Let's begin with a phenylalanine. It sits on the last helix of our target, a bacterial DUF7768 domain-containing protein, just before the chain runs out into a tail. That helix and tail, with a second helix and a nearby strand and loop, made up the site for a 94-residue minibinder.

Here is the target: MNKSKKQLVYICSPLRGDIERNIIKAQGYCRDAINYNVVPIAPHVYFTQFLNDLIPKEREIGMELGIELLKKCDEVWVFGLQNPSEGMKAEIELANELGIPVRDIADIVFERSQNLDLPGE

And here is the starting binder: PSESEKLDEITLLAIDLIEKILEEFAKKGEAPQWMIDSIENAKINYEKNGGHFSPSDAEAVKKILIAILREFKINPEDFVSEETAKALLKWMRQ

This is the structural model for those sequences.
């Protein structure tokens, strides 16, 4: 019996554009997710360590393998939903098609806080 | 002042409070990335909207401030004046 099994959460956030900055931000999103007691799965952080996203074939491989990981996740958490990249849109669309819950980090943060009072109450 | 001007004023005070909180967290290396992003987004939207907050943009800032104060058990008076803290708390309860 696994009473301590944590949810696997796919971290959906930008990569293209400023790749180095986006990887650093994604590492931050993974740390944010850990604070919510989930296992963050961030293929764009992982695969870019040994696949070059600027090489089209390697980007395609990374995206294909990332989709396999997405299929195994319990939820998708989106960071940057105001301006989703094409890759993020595709991941969100796939998750919806597969019935995997897609949640905005802003909603998660707010929901976590609901059981606490504001100061001075 | 108009309702739009009042909304801009209180929303800017909320952003100022969040920035002060972020500065303290950054000194400790503890600033959550979602919190950093929230201020960045609010400023971008403010500039895109000609130096104004839409009601939905202001509501987003309000929700983030509520979450920060609750999650981290922050007393606004540690960062801003008692008058400002009272105004923000009143606004957040609306």
């Amino acid at each position: 019996m696994n009473k301590s099994k944590k949810q696997l959460v796919y971290i959906c956030s930008p990569l293209r554009g400023d790749i180095e900055r986006n990887i650093i931000k994604a590492q931050g999103y993974c740390r944010d997710a850990i604070n919510y007691n989930v296992v963050p799965i961030a293929p764009h952080v992982y695969f870019t360590q040994f696949l070059n996203d600027l090489i089209p074939k390697e980007r395609e491989i990374g995206m294909e393998l990332g989709i396999e990981l997405l299929k195994k996740c319990d939820e998708v958490w989106v960071f940057g939903l105001q301006n989703p990249s094409e890759g993020m849109k595709a991941e969100i669309e796939l998750a919806n098609e597969l019935g995997i819950p897609v949640r905005d980090i802003a909603d998660i943060v707010f929901e976590r806080s609901q059981n606490l009072d504001l100061p001075g109450e | 002042p108009s309702e739009s001007e009042k909304l801009d004023e209180i929303t800017l005070l909320a952003i100022d409070l969040i920035e002060k909180i972020l500065e303290e967290f950054a000194k400790k290396g503890e600033a959550p990335q979602w919190m950093i992003d929230s201020i960045e987004n609010a400023k971008i939207n403010y500039e895109k909207n000609g130096g104004h907050f839409s009601p939905s943009d202001a509501e987003a800032v309000k929700k983030i401030l509520i979450a920060i104060l609750r999650e981290f058990k922050i007393n606004p008076e540690d960062f801003v004046s008692e008058e400002t803290a009272k105004a923000l708390l009143k606004w957040m309860r609306q």

Every structure and outcome I'll describe was predicted by a model, and none was measured. Each design was made from, and compared with, the best one so far, which I'll call the reference. I'll always say when a residue is the target's, like that phenylalanine, Phe110; all others are the binder's.

## Gln33Ala/Trp34Tyr

For Gln33Ala/Trp34Tyr, in helix 2, the predicted verdict was a loss. Both positions kept their backbone hydrogen bonds to target Asp32. Alanine no longer reached target Lys25, and Glu40 lost its salt bridge to that lysine, although the tyrosine added contacts with target Tyr29 and Phe79. With two mutations together, we couldn't assign the blame.

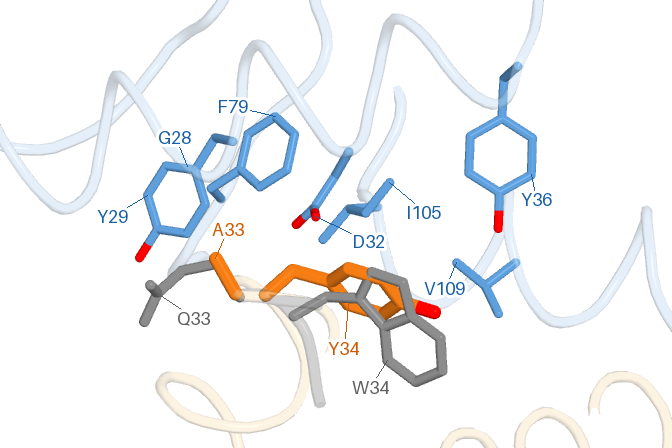
Gln33Ala/Trp34Tyr near target Tyr29, Asp32 and Phe79, with old side chains gray, new ones orange and target residues blue. Each close-up shows one of several predicted models, with close polar atoms joined by dashes; the discussion ignores those that don't recur across predictions.

## Arg93Lys

Look next at Arg93Lys, in helix 4, where the predicted call was no real change. Lysine, like arginine, lay against target Glu121 and formed a salt bridge with it, so either positive side chain seemed to serve.

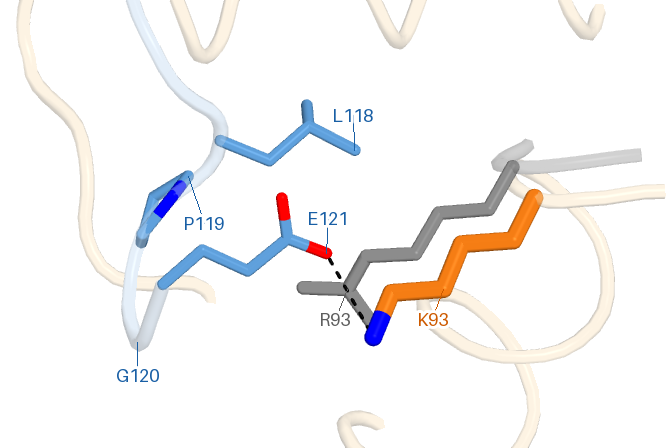
Arg93Lys beside target Pro119, Gly120 and Glu121.

## Ala67Gln

The binder was changed by Ala67Gln, and what followed in the model was impaired binding. This helix 3 position kept its contact with target Val109 and gained a hydrogen bond to target Ser113. But Ile66 came off target Phe110, and the Glu40 salt bridge went too. Perhaps the long side chain disturbed the fit between the helices.

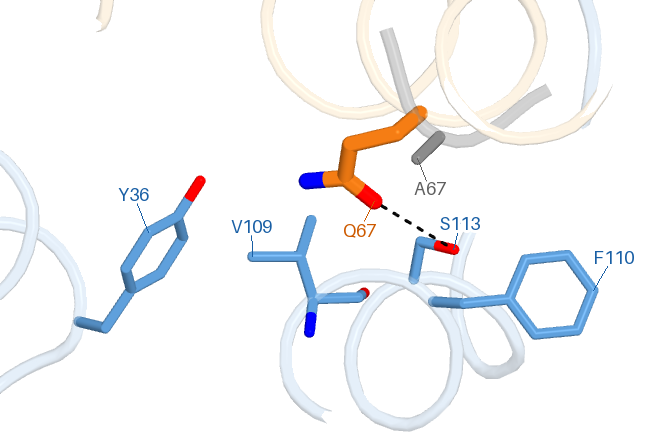
Ala67Gln with target Val109, Phe110 and Ser113.

## Glu40Asp

Glu40Asp, in helix 2, was predicted to be neutral for binding. The shorter acid gave up the salt bridge with target Lys25 and found no lasting partner, which suggested that the bridge contributed little.

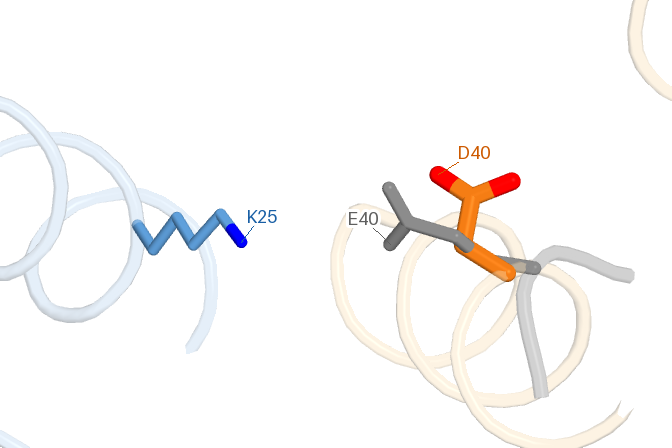
Glu40Asp and target Lys25.

## Ala67Ser

Ala67Ser was a computed gain for binding, and it became the reference. Where alanine had rested on target Val109, serine only grazed target Val109, Phe110 and Ser113. Meanwhile, Trp34 picked up target Tyr29, Phe79 and Ala106. It's tempting to credit those contacts, but they had also appeared with glutamine. A small polar side chain may have allowed them without pulling Ile66 off target Phe110.

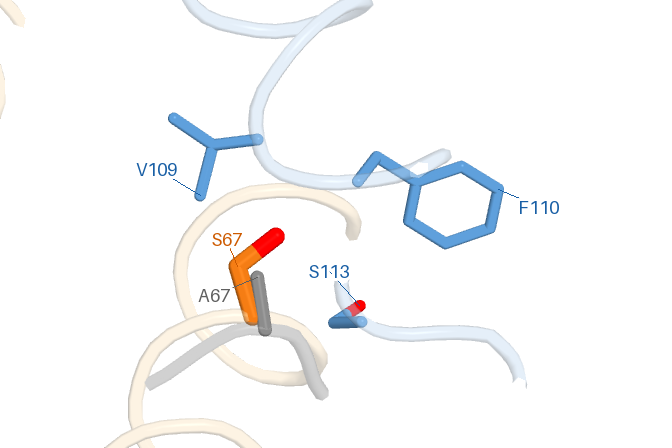
Ala67Ser with target Val109, Phe110 and Ser113.

## Pro32Ala

After Pro32Ala, predicted binding to the target was reduced. Both versions of this loop residue merely brushed target Asp32, and elsewhere Asp57 lost a hydrogen bond to target Gln82. The contacts explained little; proline's rigidity may have helped set up the start of helix 2.

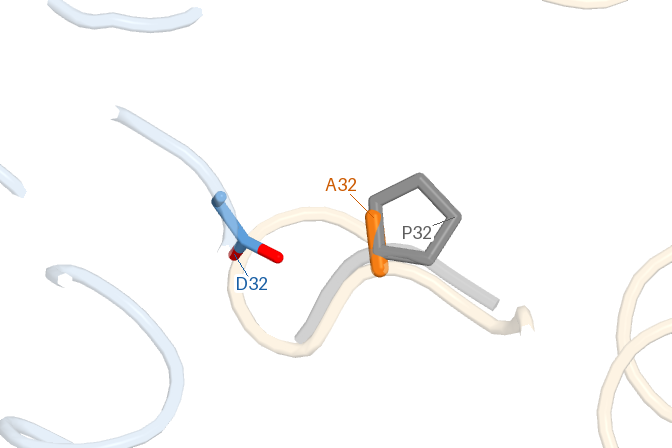
Pro32Ala beside target Asp32.

## Ile66Val

For Ile66Val, in helix 3, the model's verdict was neutral. Valine is one carbon smaller, yet it still lay against target Phe110, apparently giving the ring enough nonpolar surface.

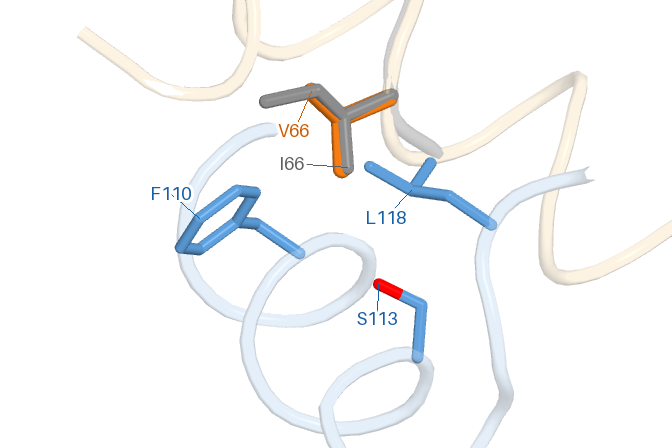
Ile66Val with target Phe110, Ser113 and Leu118.

## Ile66Tyr

Now take Ile66Tyr, which was predicted to do essentially nothing to binding. The larger side chain kept target Phe110 and extended to target Ser113 and Gln114, so extra contact brought no evident benefit. The Asp57 hydrogen bond disappeared here too, making it a poor explanation for the Pro32Ala result.

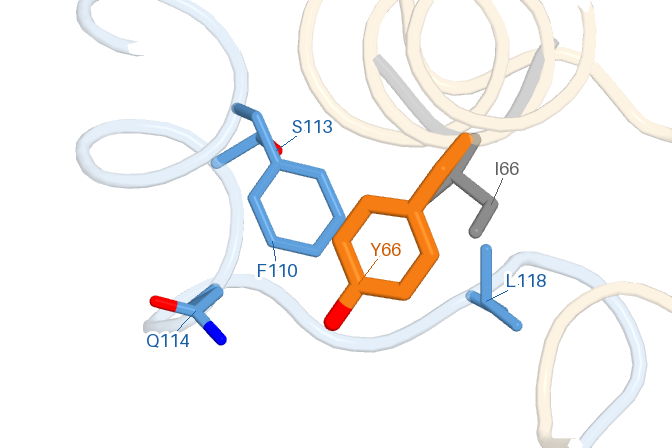
Ile66Tyr with target Phe110, Ser113 and Gln114.

## Asp37Ala

Helix 2 was changed by Asp37Ala, and modelled binding suffered. Aspartate had touched target Lys25 and Tyr29 and hydrogen-bonded to the tyrosine; alanine kept only the packing against that ring. An acid probably suited this spot because it could accept the hydrogen bond while sitting near a positive charge.

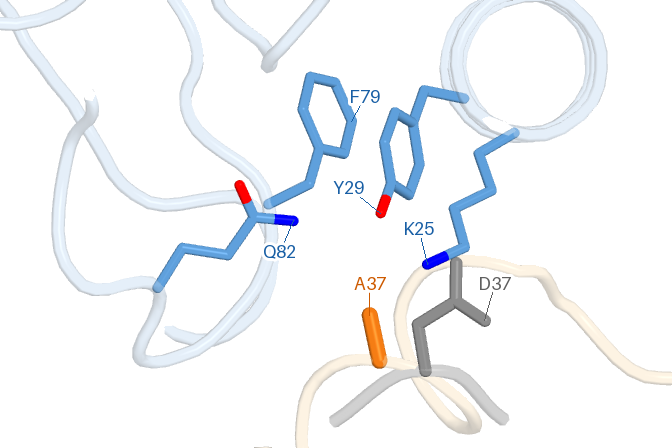
Asp37Ala near target Lys25 and Tyr29.

## Leu89Tyr

Leu89Tyr, in helix 4, was favorable for predicted binding and joined Ser67 in the reference. Leucine had scarcely reached target Pro119. Tyrosine lay against target Leu118 and Gly120 and hydrogen-bonded to the backbone of target Pro119, although Pro76 lost contact with that residue. A ring with a polar tip plausibly suited a tail offering both greasy surface and exposed backbone.

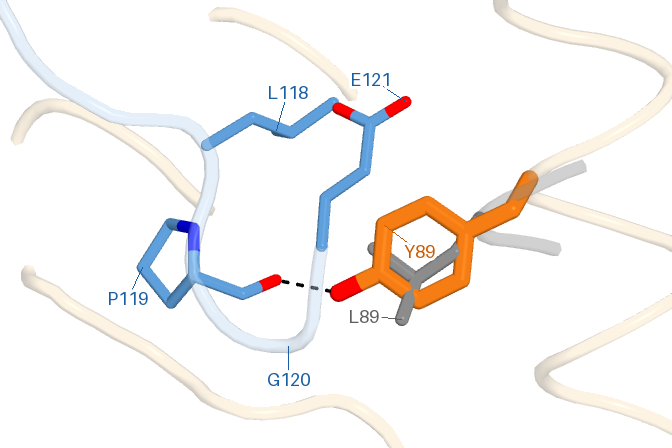
Leu89Tyr alongside target Leu118, Pro119 and Gly120.

## Arg70Trp

Arg70Trp, in helix 3, was a large loss for computed binding. Arginine had stretched across target Ser113, Leu116 and Leu118. Tryptophan kept the first two, but both it and Leu69 were now out of contact with target Leu118. My reading is that the rigid, bulky ring kept the tail from settling against the helix.

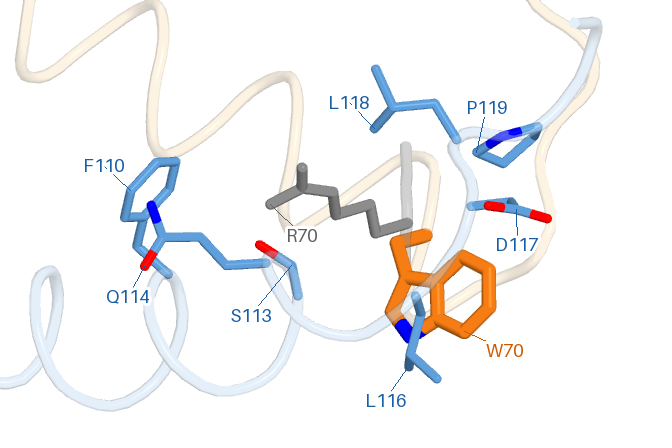
Arg70Trp with target Ser113, Leu116 and Leu118.

## Arg70Lys

After Arg70Lys, binding was expected to stay about the same. Lysine retained all three of arginine's partners and added target Asp117, consistent with a position that preferred a long, flexible, positive side chain. The reference kept arginine.

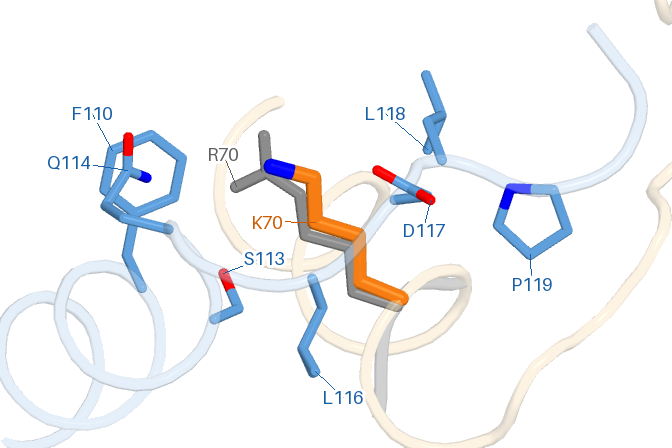
Arg70Lys with target Ser113, Leu116, Asp117 and Leu118.

## Lys63Asn/Leu69Phe

For Lys63Asn/Leu69Phe, both in helix 3, the predicted verdict was a heavy loss. Asparagine stayed on target Phe110 but lacked lysine's salt bridge with target Asp107. Phenylalanine met target Pro119 where leucine had met target Leu118, and Tyr89 lost both that leucine and its hydrogen bond to the tail. The missing charge, the rearranged tail or both could have been responsible.

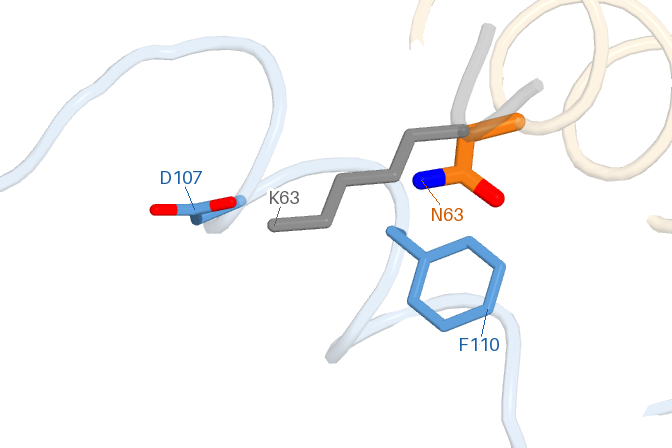
Lys63Asn beside target Asp107 and Phe110.

## Glu71Ile

Consider Glu71Ile, also in helix 3. The predicted call was enhanced binding, and it was carried forward. Glutamate's hydrogen bond to target Tyr36 gave way to packing against target Ser113, while Lys63 reached target Ala106 and Tyr89 reached target Glu121. A nonpolar side chain may have been easier than a charged one to tuck against the target helix.

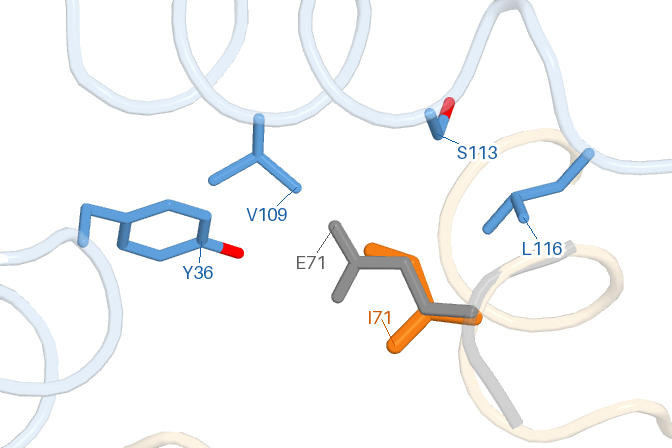
Glu71Ile near target Tyr36 and Ser113.

## Trp34Leu

The binder was changed by Trp34Leu, and a severe impairment of predicted binding followed. Tryptophan had nestled among target Tyr29, Asp32, Phe79, Ile105, Ala106 and Val109. With leucine, the model couldn't place the binder reliably, so I have no new contacts to describe. Leucine was probably too small to span that pocket.

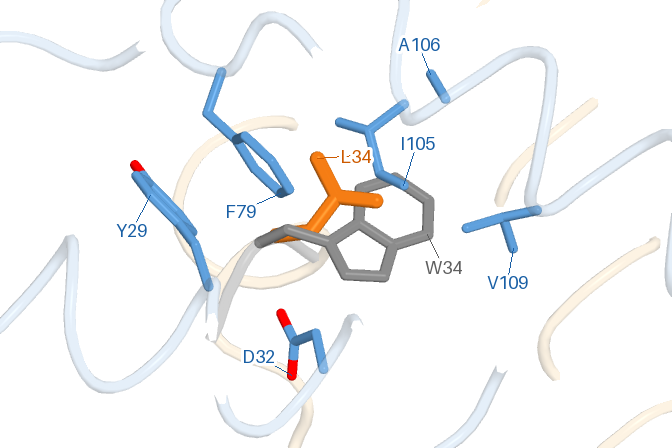
Trp34Leu with target Tyr29, Asp32, Phe79, Ile105, Ala106 and Val109.

## Pro32Asp

Pro32Asp was neutral for modelled binding. Aspartate pressed against target Asp32, which proline had only skimmed, bringing like charges together, but it also hydrogen-bonded to target Tyr36. That bond, unavailable to alanine, may have offset the repulsion and the loss of proline.

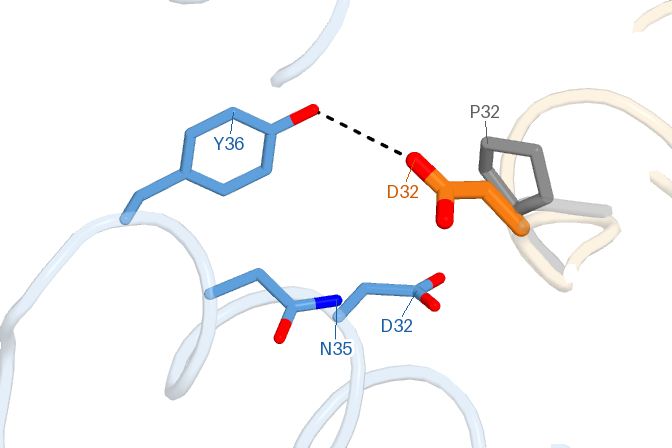
Pro32Asp near target Asp32, Asn35 and Tyr36.

## Leu69Asp

Leu69Asp was a predicted loss for binding. Leucine had leaned on target Leu118, whereas aspartate made no persistent contact, and neighboring Arg70 let go of target Leu116. A charged group was presumably a poor partner for this greasy stretch of tail.

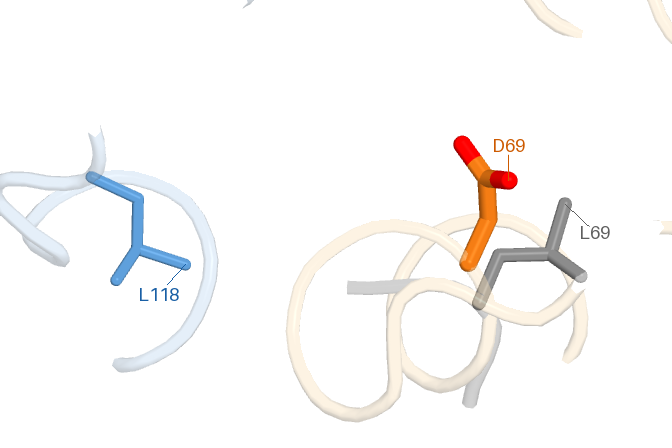
Leu69Asp and target Leu118.

## Arg70Lys beside Ile71

After Arg70Lys, this time on the reference carrying Ile71, computed binding was essentially unchanged. Lysine lacked arginine's hydrogen bond to the backbone of target Leu116, but preserved the packing and again added target Asp117. That hydrogen bond therefore looked dispensable, though arginine stayed.

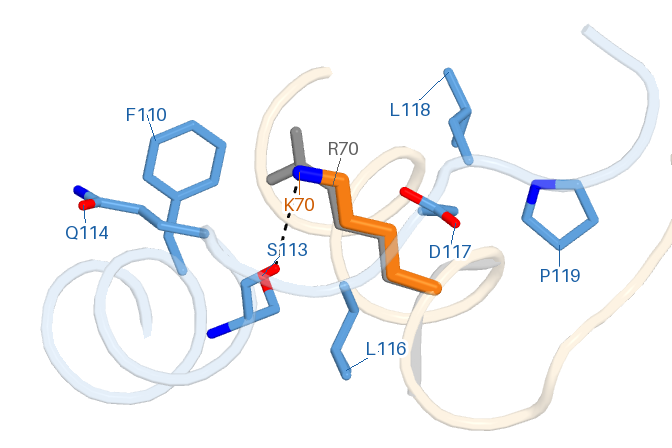
Arg70Lys among target Ser113, Leu116, Asp117 and Leu118.

## Asn41Asp/Glu77Arg

For Asn41Asp/Glu77Arg, the predicted verdict was a gain, and both entered the reference. In helix 2, Asn41 had hardly met target Asn83; aspartate lay against target Leu81 and Gln82, hydrogen-bonding to the glutamine and to the leucine's backbone. Ser38, Asn45 and Ala60 also engaged that leucine. In the loop after helix 3, Glu77 had lacked a stable partner, while arginine hydrogen-bonded to the backbone of target Gly120. Neither mutation was tried alone, so the credit went to the pair.

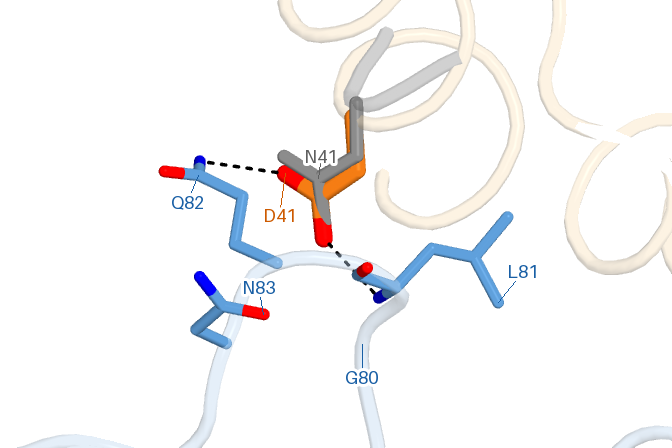
Asn41Asp beside target Gly80, Leu81, Gln82 and Asn83.

## What the predictions favored

That left Asn41Asp/Ala67Ser/Glu71Ile/Glu77Arg/Leu89Tyr as the best design overall. It ranked far above the start in the predictions, with a confidently modelled interface.

Here is its sequence: PSESEKLDEITLLAIDLIEKILEEFAKKGEAPQWMIDSIEDAKINYEKNGGHFSPSDAEAVKKILISILRIFKINPRDFVSEETAKALYKWMRQ

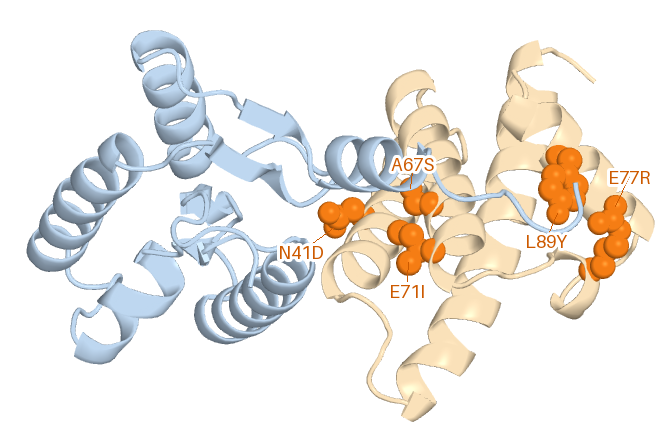
The whole final complex, with the target pale blue, the binder pale orange and side chains that differ from the start as orange spheres.

So what did this target want? On helix 2, the predictions favored tryptophan at 34, in the pocket around target Phe79 and Val109, and a hydrogen-bonding acid at 37 for target Tyr29. On helix 3, they favored a small serine at 67 and a nonpolar isoleucine at 71, while isoleucine, valine or tyrosine at 66 all served against target Phe110.

Along the target's tail, they preferred leucine at 69, tyrosine at 89, and arginine or lysine at 70, with either base also serving at 93. Asp41 and Arg77 were favored as a pair. Lys63, opposite target Asp107, looked worth keeping, though it was never changed alone.

Above all, the predictions argued against leucine at 34, tryptophan at 70 and the Lys63Asn/Leu69Phe combination. Less strongly, they disfavored glutamine at 67, aspartate at 69, alanine at 32 or 37, and Gln33Ala/Trp34Tyr. The binders they ranked highest kept the pocket filled and held the tail close around target Leu118.